# Fitting a nanobody to a C-deglycosylation enzyme

The starting design is a nanobody with no reliably predicted position on its target, the beta subunit of a C-deglycosylation enzyme from Alphaproteobacteria. Every structure and every effect on binding described here is computed, not measured.

Target sequence: MMDNKMICTEQFENVVEEGKAVGFSFLGRLPYYRGLGLSMVEDIQVSVDGEQIAREDVRFSVRGKTYTLDEMETVYDDRWNFGEKATIIALKEGGLTPGKHKIEFAVRMRVSYLPFVPTTKDTKELDLAA

Starting nanobody: EVQLVESGGGLVQPGGSLRLSCAASGRTDAIVLDGWFRQAPGKGRELVASIWVVNGITYYPDSVEGRFTISRDNAKRMVYLQMNSLRAEDTAVYYCAAIVDLGYRKPTMYWGQGTQVTVSS

Co-folded model of the target and the binder:
């Protein structure tokens, strides 16, 4: 049965580079009824424990490719497939402490046949393992 | 081709509630999104609620979040908007809308004719 929530509970982790936490990541599902071209992702908004992560500190990763949000705007030949989990990366010096954190995740989509810009949100408490 | 007909509008006092209904006919099996929009005099049409059919994910702008709820009854081909804690600024014509995706052509948005909601003391 397909989960109707965007934030996945598995693989909530700090991102570590050269032994230092540089941010955190979680898995996100596409909040759309079909696949979405990457250039149609207008914005991804991430907050942790009430702190909003700057746009330039968000990364989107799918099938081994990682993009900044600005880079995604011009990716016309790749997609976020329906049902596919993407890794959402938030740069945050020191990462997160182990334990529970409230994650807010929103995706704003650019869809030419709609008279508004769809934004879909999810909020979930995730547990970061020690 | 989908036809949408709204009902349930009317006059209500501030703090009151209304439930709008939208009856859908035609190719309702191809609807992928249902939504409610409103248009106040002299303003553009704005989204107040949407729901994706496949996963039930809803969206509300900040102006109505916590007060308005969209729901679907698929068996009856009905979409509802429950409006609670109504305010004068909610006065508008409310439109039911649906996106239909037949797969062989560009998705198309269909609109109802609108129902008036007036919030006045």

Numbering runs sequentially along each chain, without an antibody scheme. Each candidate mutates the incumbent, the best nanobody so far, and is compared with it.

## 1. Val32Asp

Q: Val32, in CDR1, has no dependable contacts yet. Is Val32Asp worth pursuing for binding?

A: No, it is predicted to bind worse. The pose stays uncertain, so contacts cannot explain the cost of replacing a hydrophobic group with a charge.

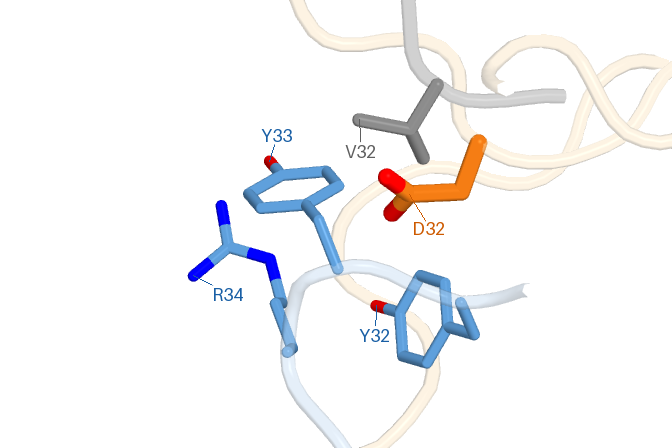
Val32Asp, with the old side chain gray, the new one orange, and target Tyr32, Tyr33 and Arg34 blue. Each close-up shows one of several predicted models, with close polar atoms joined by dashes; the description keeps to bonds found in a majority of the models.

## 2. Ile99Asn

Q: Ile99, in CDR3, also lacks known partners. Weaker or stronger: the binder with Ile99Asn?

A: Weaker, by prediction, and still without a settled position. Losing hydrophobic surface is one possible cause.

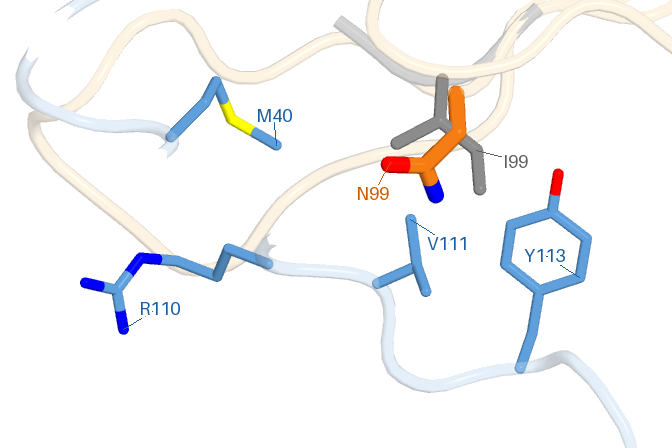
Ile99Asn with target Met40, Arg110, Val111 and Tyr113, the old binder laid onto the new pose.

## 3. Lys106Glu

Q: Lys106Glu reverses a CDR3 charge whose surroundings are uncertain. Would it be preferred over the incumbent?

A: No, predicted binding is about the same. No clear pose emerges, and lysine stays.

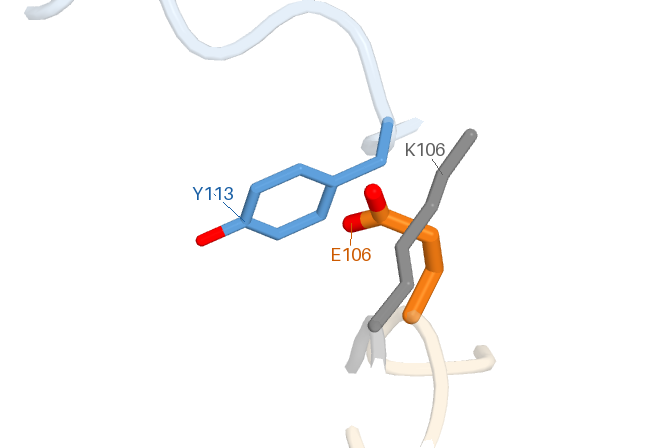
Lys106Glu with target Tyr113.

## 4. Pro107Val

Q: Pro107 constrains the CDR3 backbone, but its partners are undefined. Would dropping Pro107Val mean missing a better binder?

A: No, it is expected to bind about as well. Its placement remains unresolved, and proline is retained.

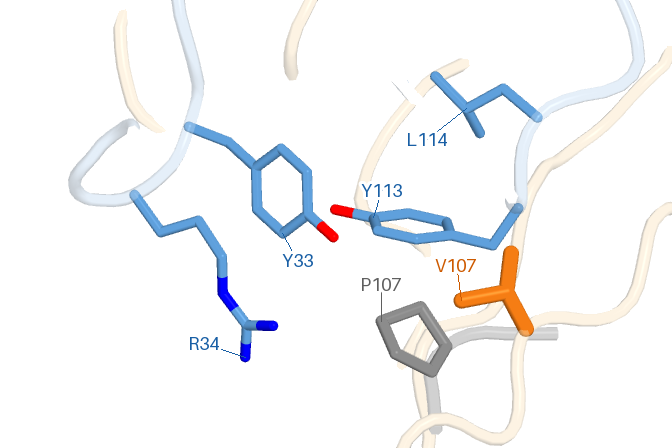
Pro107Val with target Tyr33, Arg34, Tyr113 and Leu114.

## 5. Val54Phe

Q: Val54, in CDR2, has no established contacts. Is Val54Phe worth pursuing?

A: Yes, predicted binding improves, making this the incumbent. The nanobody now takes a defined pose, with Phe54 against target Tyr32 and Tyr33. Its ring probably offers these aromatic residues a broader surface than valine can.

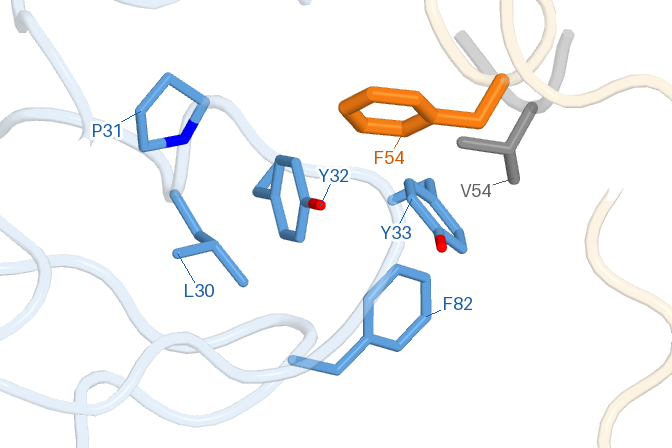
Val54Phe with target Pro31, Tyr32, Tyr33 and their neighbours.

## 6. Val32Ile, Ile57Asn and Asp101Val

Q: Binder Val32 rests on target Tyr33, and Ile57 in CDR2 meets target Lys5, Met6 and Thr120. Asp101 in CDR3 packs against and hydrogen-bonds to target Tyr33, and forms a salt bridge with target Arg34. Weaker or stronger: the binder with Val32Ile, Ile57Asn and Asp101Val?

A: Far weaker in the model, and the defined pose is lost. Valine cannot replace aspartate's polar bonds, and asparagine offers less hydrophobic surface, but no single mutation can be blamed.

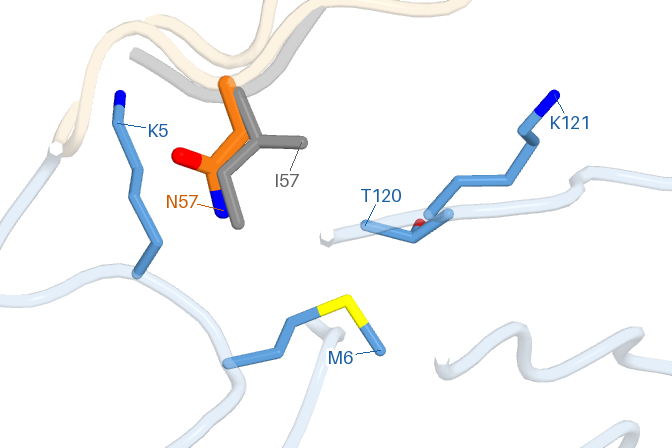
Ile57Asn with target Lys5, Met6, Thr120 and Lys121, the candidate laid onto the earlier pose.

## 7. Asn55Ser

Q: Asn55, in CDR2, only grazes target Asn4 and Lys5. Would Asn55Ser be preferred for engaging the target?

A: No, the incumbent is predicted to bind better. With serine the pose becomes unreliable, which such faint contacts do not explain.

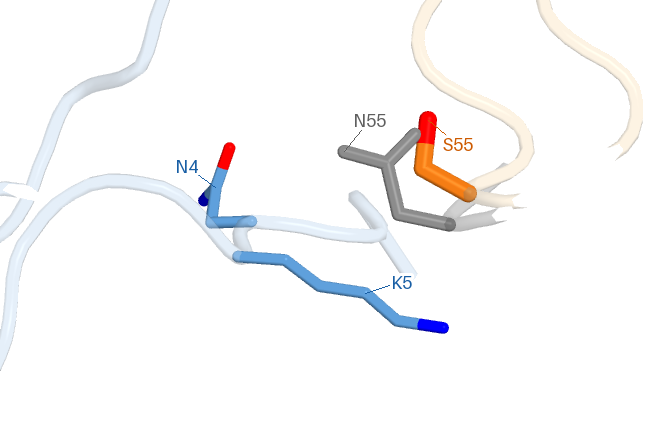
Asn55Ser with target Asn4 and Lys5.

## 8. Asp34Asn

Q: Asp34, in CDR1, makes no lasting contact with the target. Would skipping Asp34Asn mean missing a better binder?

A: No, computed binding is about equal, so aspartate stays. Asparagine finds no partner either, suggesting that this charge matters little.

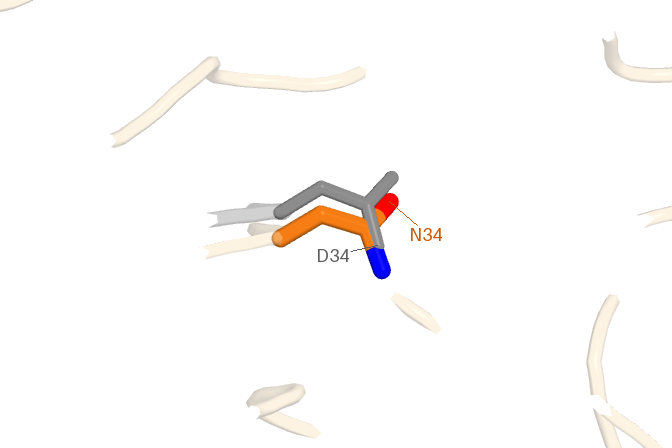
Asp34Asn, with no target residue close enough to draw.

## 9. Lys106Pro

Q: In the incumbent's pose, binder Lys106 has no consistent target partner. Is Lys106Pro worth pursuing?

A: Not for predicted binding, which is essentially unchanged, so the incumbent stands. Proline also stays off the target. Together with Lys106Glu, this suggests a tolerant position.

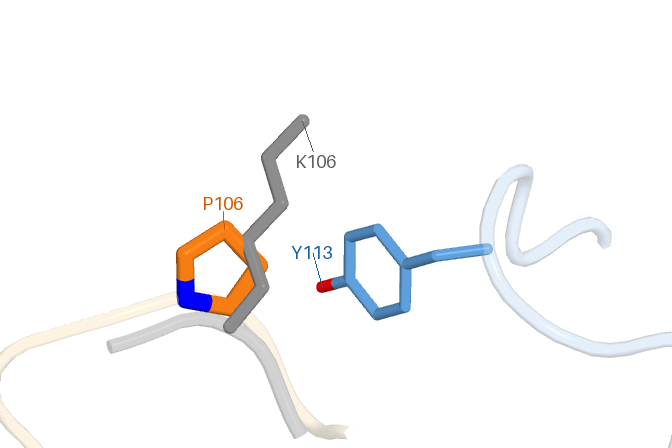
Lys106Pro with target Tyr113.

## 10. Ile57Leu

Q: Binder Ile57 lies against target Lys5, Met6 and Thr120. Weaker or stronger: the binder with Ile57Leu?

A: Far stronger, by prediction, and it becomes the incumbent. Leu57 keeps those partners and adds target Asp122, while binder Ile99 gains contact with target Phe116. Leucine branches farther from the backbone, which may let the whole interface seat better.

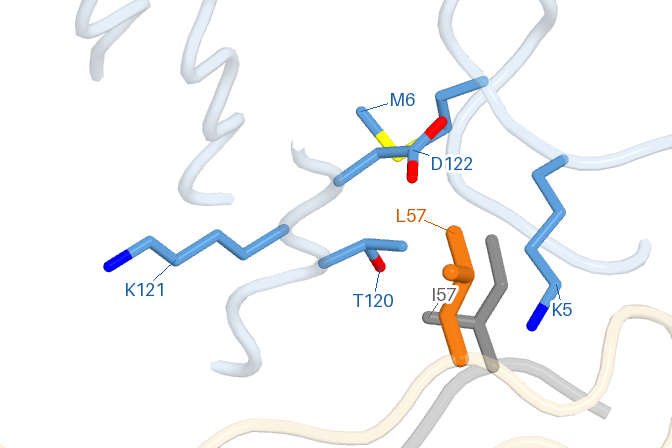
Ile57Leu with target Lys5, Met6, Thr120, Lys121 and Asp122.

## 11. Tyr59Pro

Q: Tyr59, in CDR2, leans on target Thr119. Would Tyr59Pro be preferred over the incumbent?

A: No, modelled binding is far worse. Proline scarcely reaches Thr119, and binder Trp52 loses its hydrogen bond to target Thr120. Binder Leu57 and Met109 also part from target Asp122 and Phe116, respectively. Removing both an aromatic ring and a backbone NH probably disturbs the fit along this target strand.

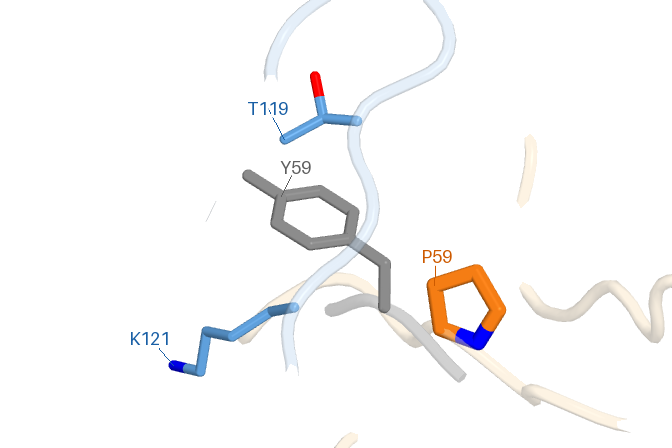
Tyr59Pro with target Thr119 and Lys121.

## 12. Thr58Pro

Q: Neighbouring Thr58 just brushes target Lys121. Would dropping Thr58Pro mean missing a better binder?

A: Yes, it is predicted to bind better and becomes the incumbent. Proline touches Lys121 just as lightly, so contacts do not explain the gain. It may hold CDR2 in a useful shape.

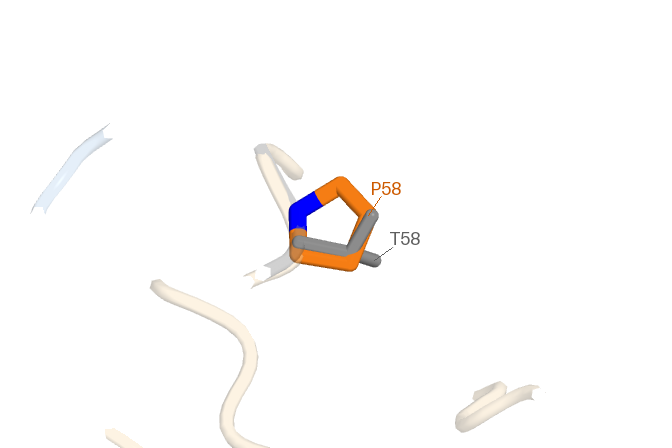
Thr58Pro, with no target residue near enough to show.

## 13. Asp34Asn, Ile99Trp and Lys106Pro

Q: Binder Asp34 has no steady partner, Ile99 sits against target Leu114 and Phe116, and binder Lys106 now grazes target Tyr113. Is combining Asp34Asn, Ile99Trp and Lys106Pro worth pursuing?

A: Yes, predicted binding improves, and all three are carried forward. Trp99 spans target Tyr113, Leu114 and Phe116, while Asn34 and Pro106 make no persistent target contact. Binder Leu33, Phe37 and Ser50 gain contacts with target Leu114, Pro115 and Phe116, respectively. In exchange, binder Trp52 leaves target Thr120, and Leu57 leaves target Asp122.

The large indole plausibly suits this hydrophobic loop. The other two mutations are neutral on an earlier incumbent, but Ile99Trp is never tested alone, so the credit belongs to the combination.

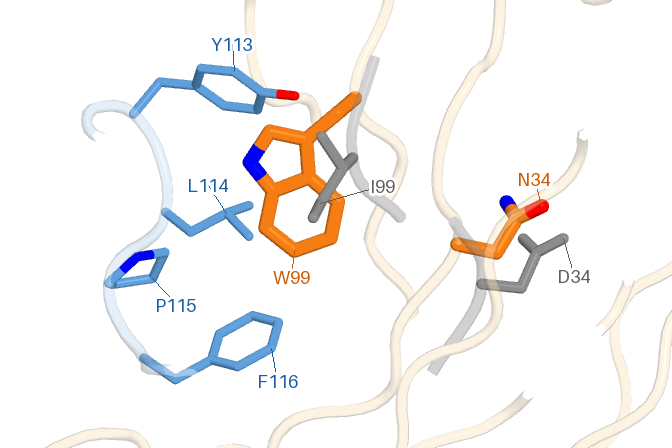
Ile99Trp and Asp34Asn with target Tyr113, Leu114, Pro115 and Phe116.

## 14. Pro107Leu

Q: Binder Pro107 now rests against target Tyr113. Weaker or stronger: the binder with Pro107Leu?

A: Far weaker, the model predicts. Leucine still meets Tyr113, binder Leu33 reaches target Phe116, and binder Trp52 and Arg105 gain hydrogen bonds to target Thr120 and Tyr33, respectively. However, binder Phe37 and Ser50 lose target Phe116, and Trp52 loses target Met109. Proline may shape CDR3 for this particular pose, which would explain why Pro107Val costs nothing before any pose is established.

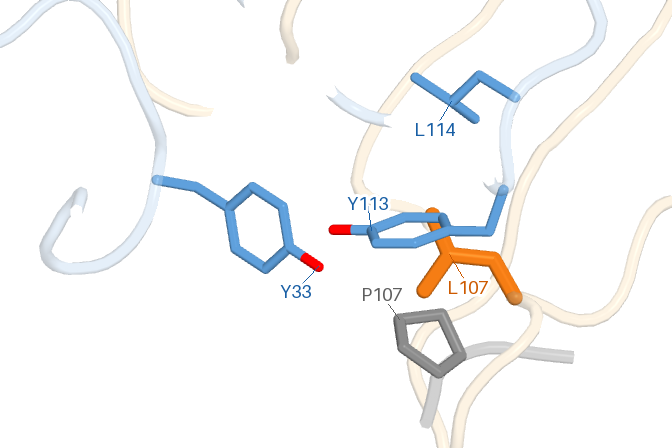
Pro107Leu with target Tyr33, Tyr113 and Leu114.

## 15. Trp52Arg, Leu57Tyr and Tyr59Met

Q: In CDR2, Trp52 contacts target Tyr32, Tyr33, Met109 and Leu114. Leu57 meets target Lys5, Met6 and Thr120, and Tyr59 covers target Phe116, Pro118 and Thr119. Would dropping the candidate with Trp52Arg, Leu57Tyr and Tyr59Met mean missing a better binder?

A: No, predicted binding falls sharply and no dependable pose remains. A charge among hydrophobic partners, crowding at position 57 or the lost ring at 59 could each contribute, but their effects cannot be separated.

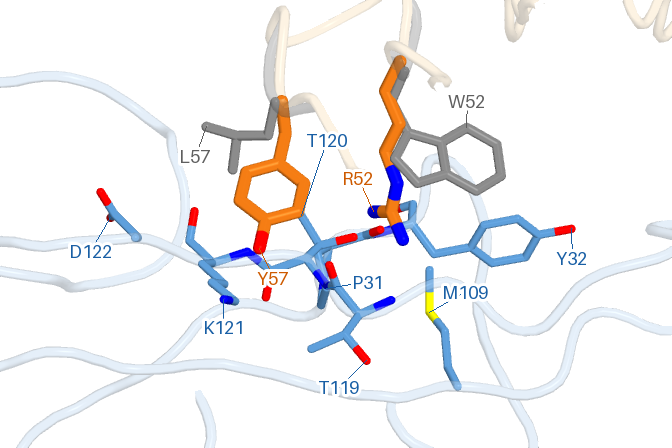
Trp52Arg and Leu57Tyr with target residues including Tyr32, Met109 and Thr120, the candidate laid onto the earlier pose.

## What this target wants

The best design is candidate 13, carrying Asp34Asn, Val54Phe, Ile57Leu, Thr58Pro, Ile99Trp and Lys106Pro. Its interface is confidently modelled, and it is predicted to bind far better than the start.

Final nanobody: EVQLVESGGGLVQPGGSLRLSCAASGRTDAIVLNGWFRQAPGKGRELVASIWVFNGLPYYPDSVEGRFTISRDNAKRMVYLQMNSLRAEDTAVYYCAAWVDLGYRPPTMYWGQGTQVTVSS

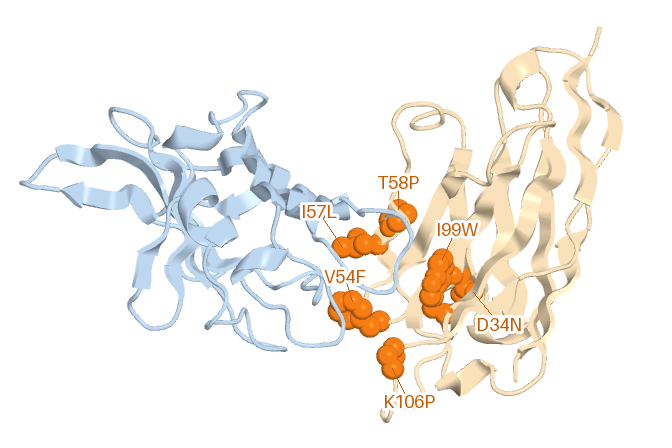
The final complex, with the target pale blue, the binder pale orange and side chains that differ from the start as orange spheres.

The predictions favor aromatic and hydrophobic cover over two target loops. At target Pro31 to Arg34, binder Trp52, Phe54 and Val32 supply the packing, while Asp101 adds a hydrogen bond and a salt bridge. At target Tyr113 to Pro118, binder Trp99, Tyr59, Phe37 and Pro107 provide cover, helped by Leu33, Leu47 and Ser50. Beside the adjoining target strand, the favored design has leucine at binder position 57, proline at 58 and acidic Glu65 paired with target Lys121.

Binder positions 34 and 106 appear tolerant. The predictions disfavor Val32Asp, Ile99Asn, Asn55Ser, Tyr59Pro and Pro107Leu, as well as the combinations that replace Trp52 or Asp101 along with other interface residues.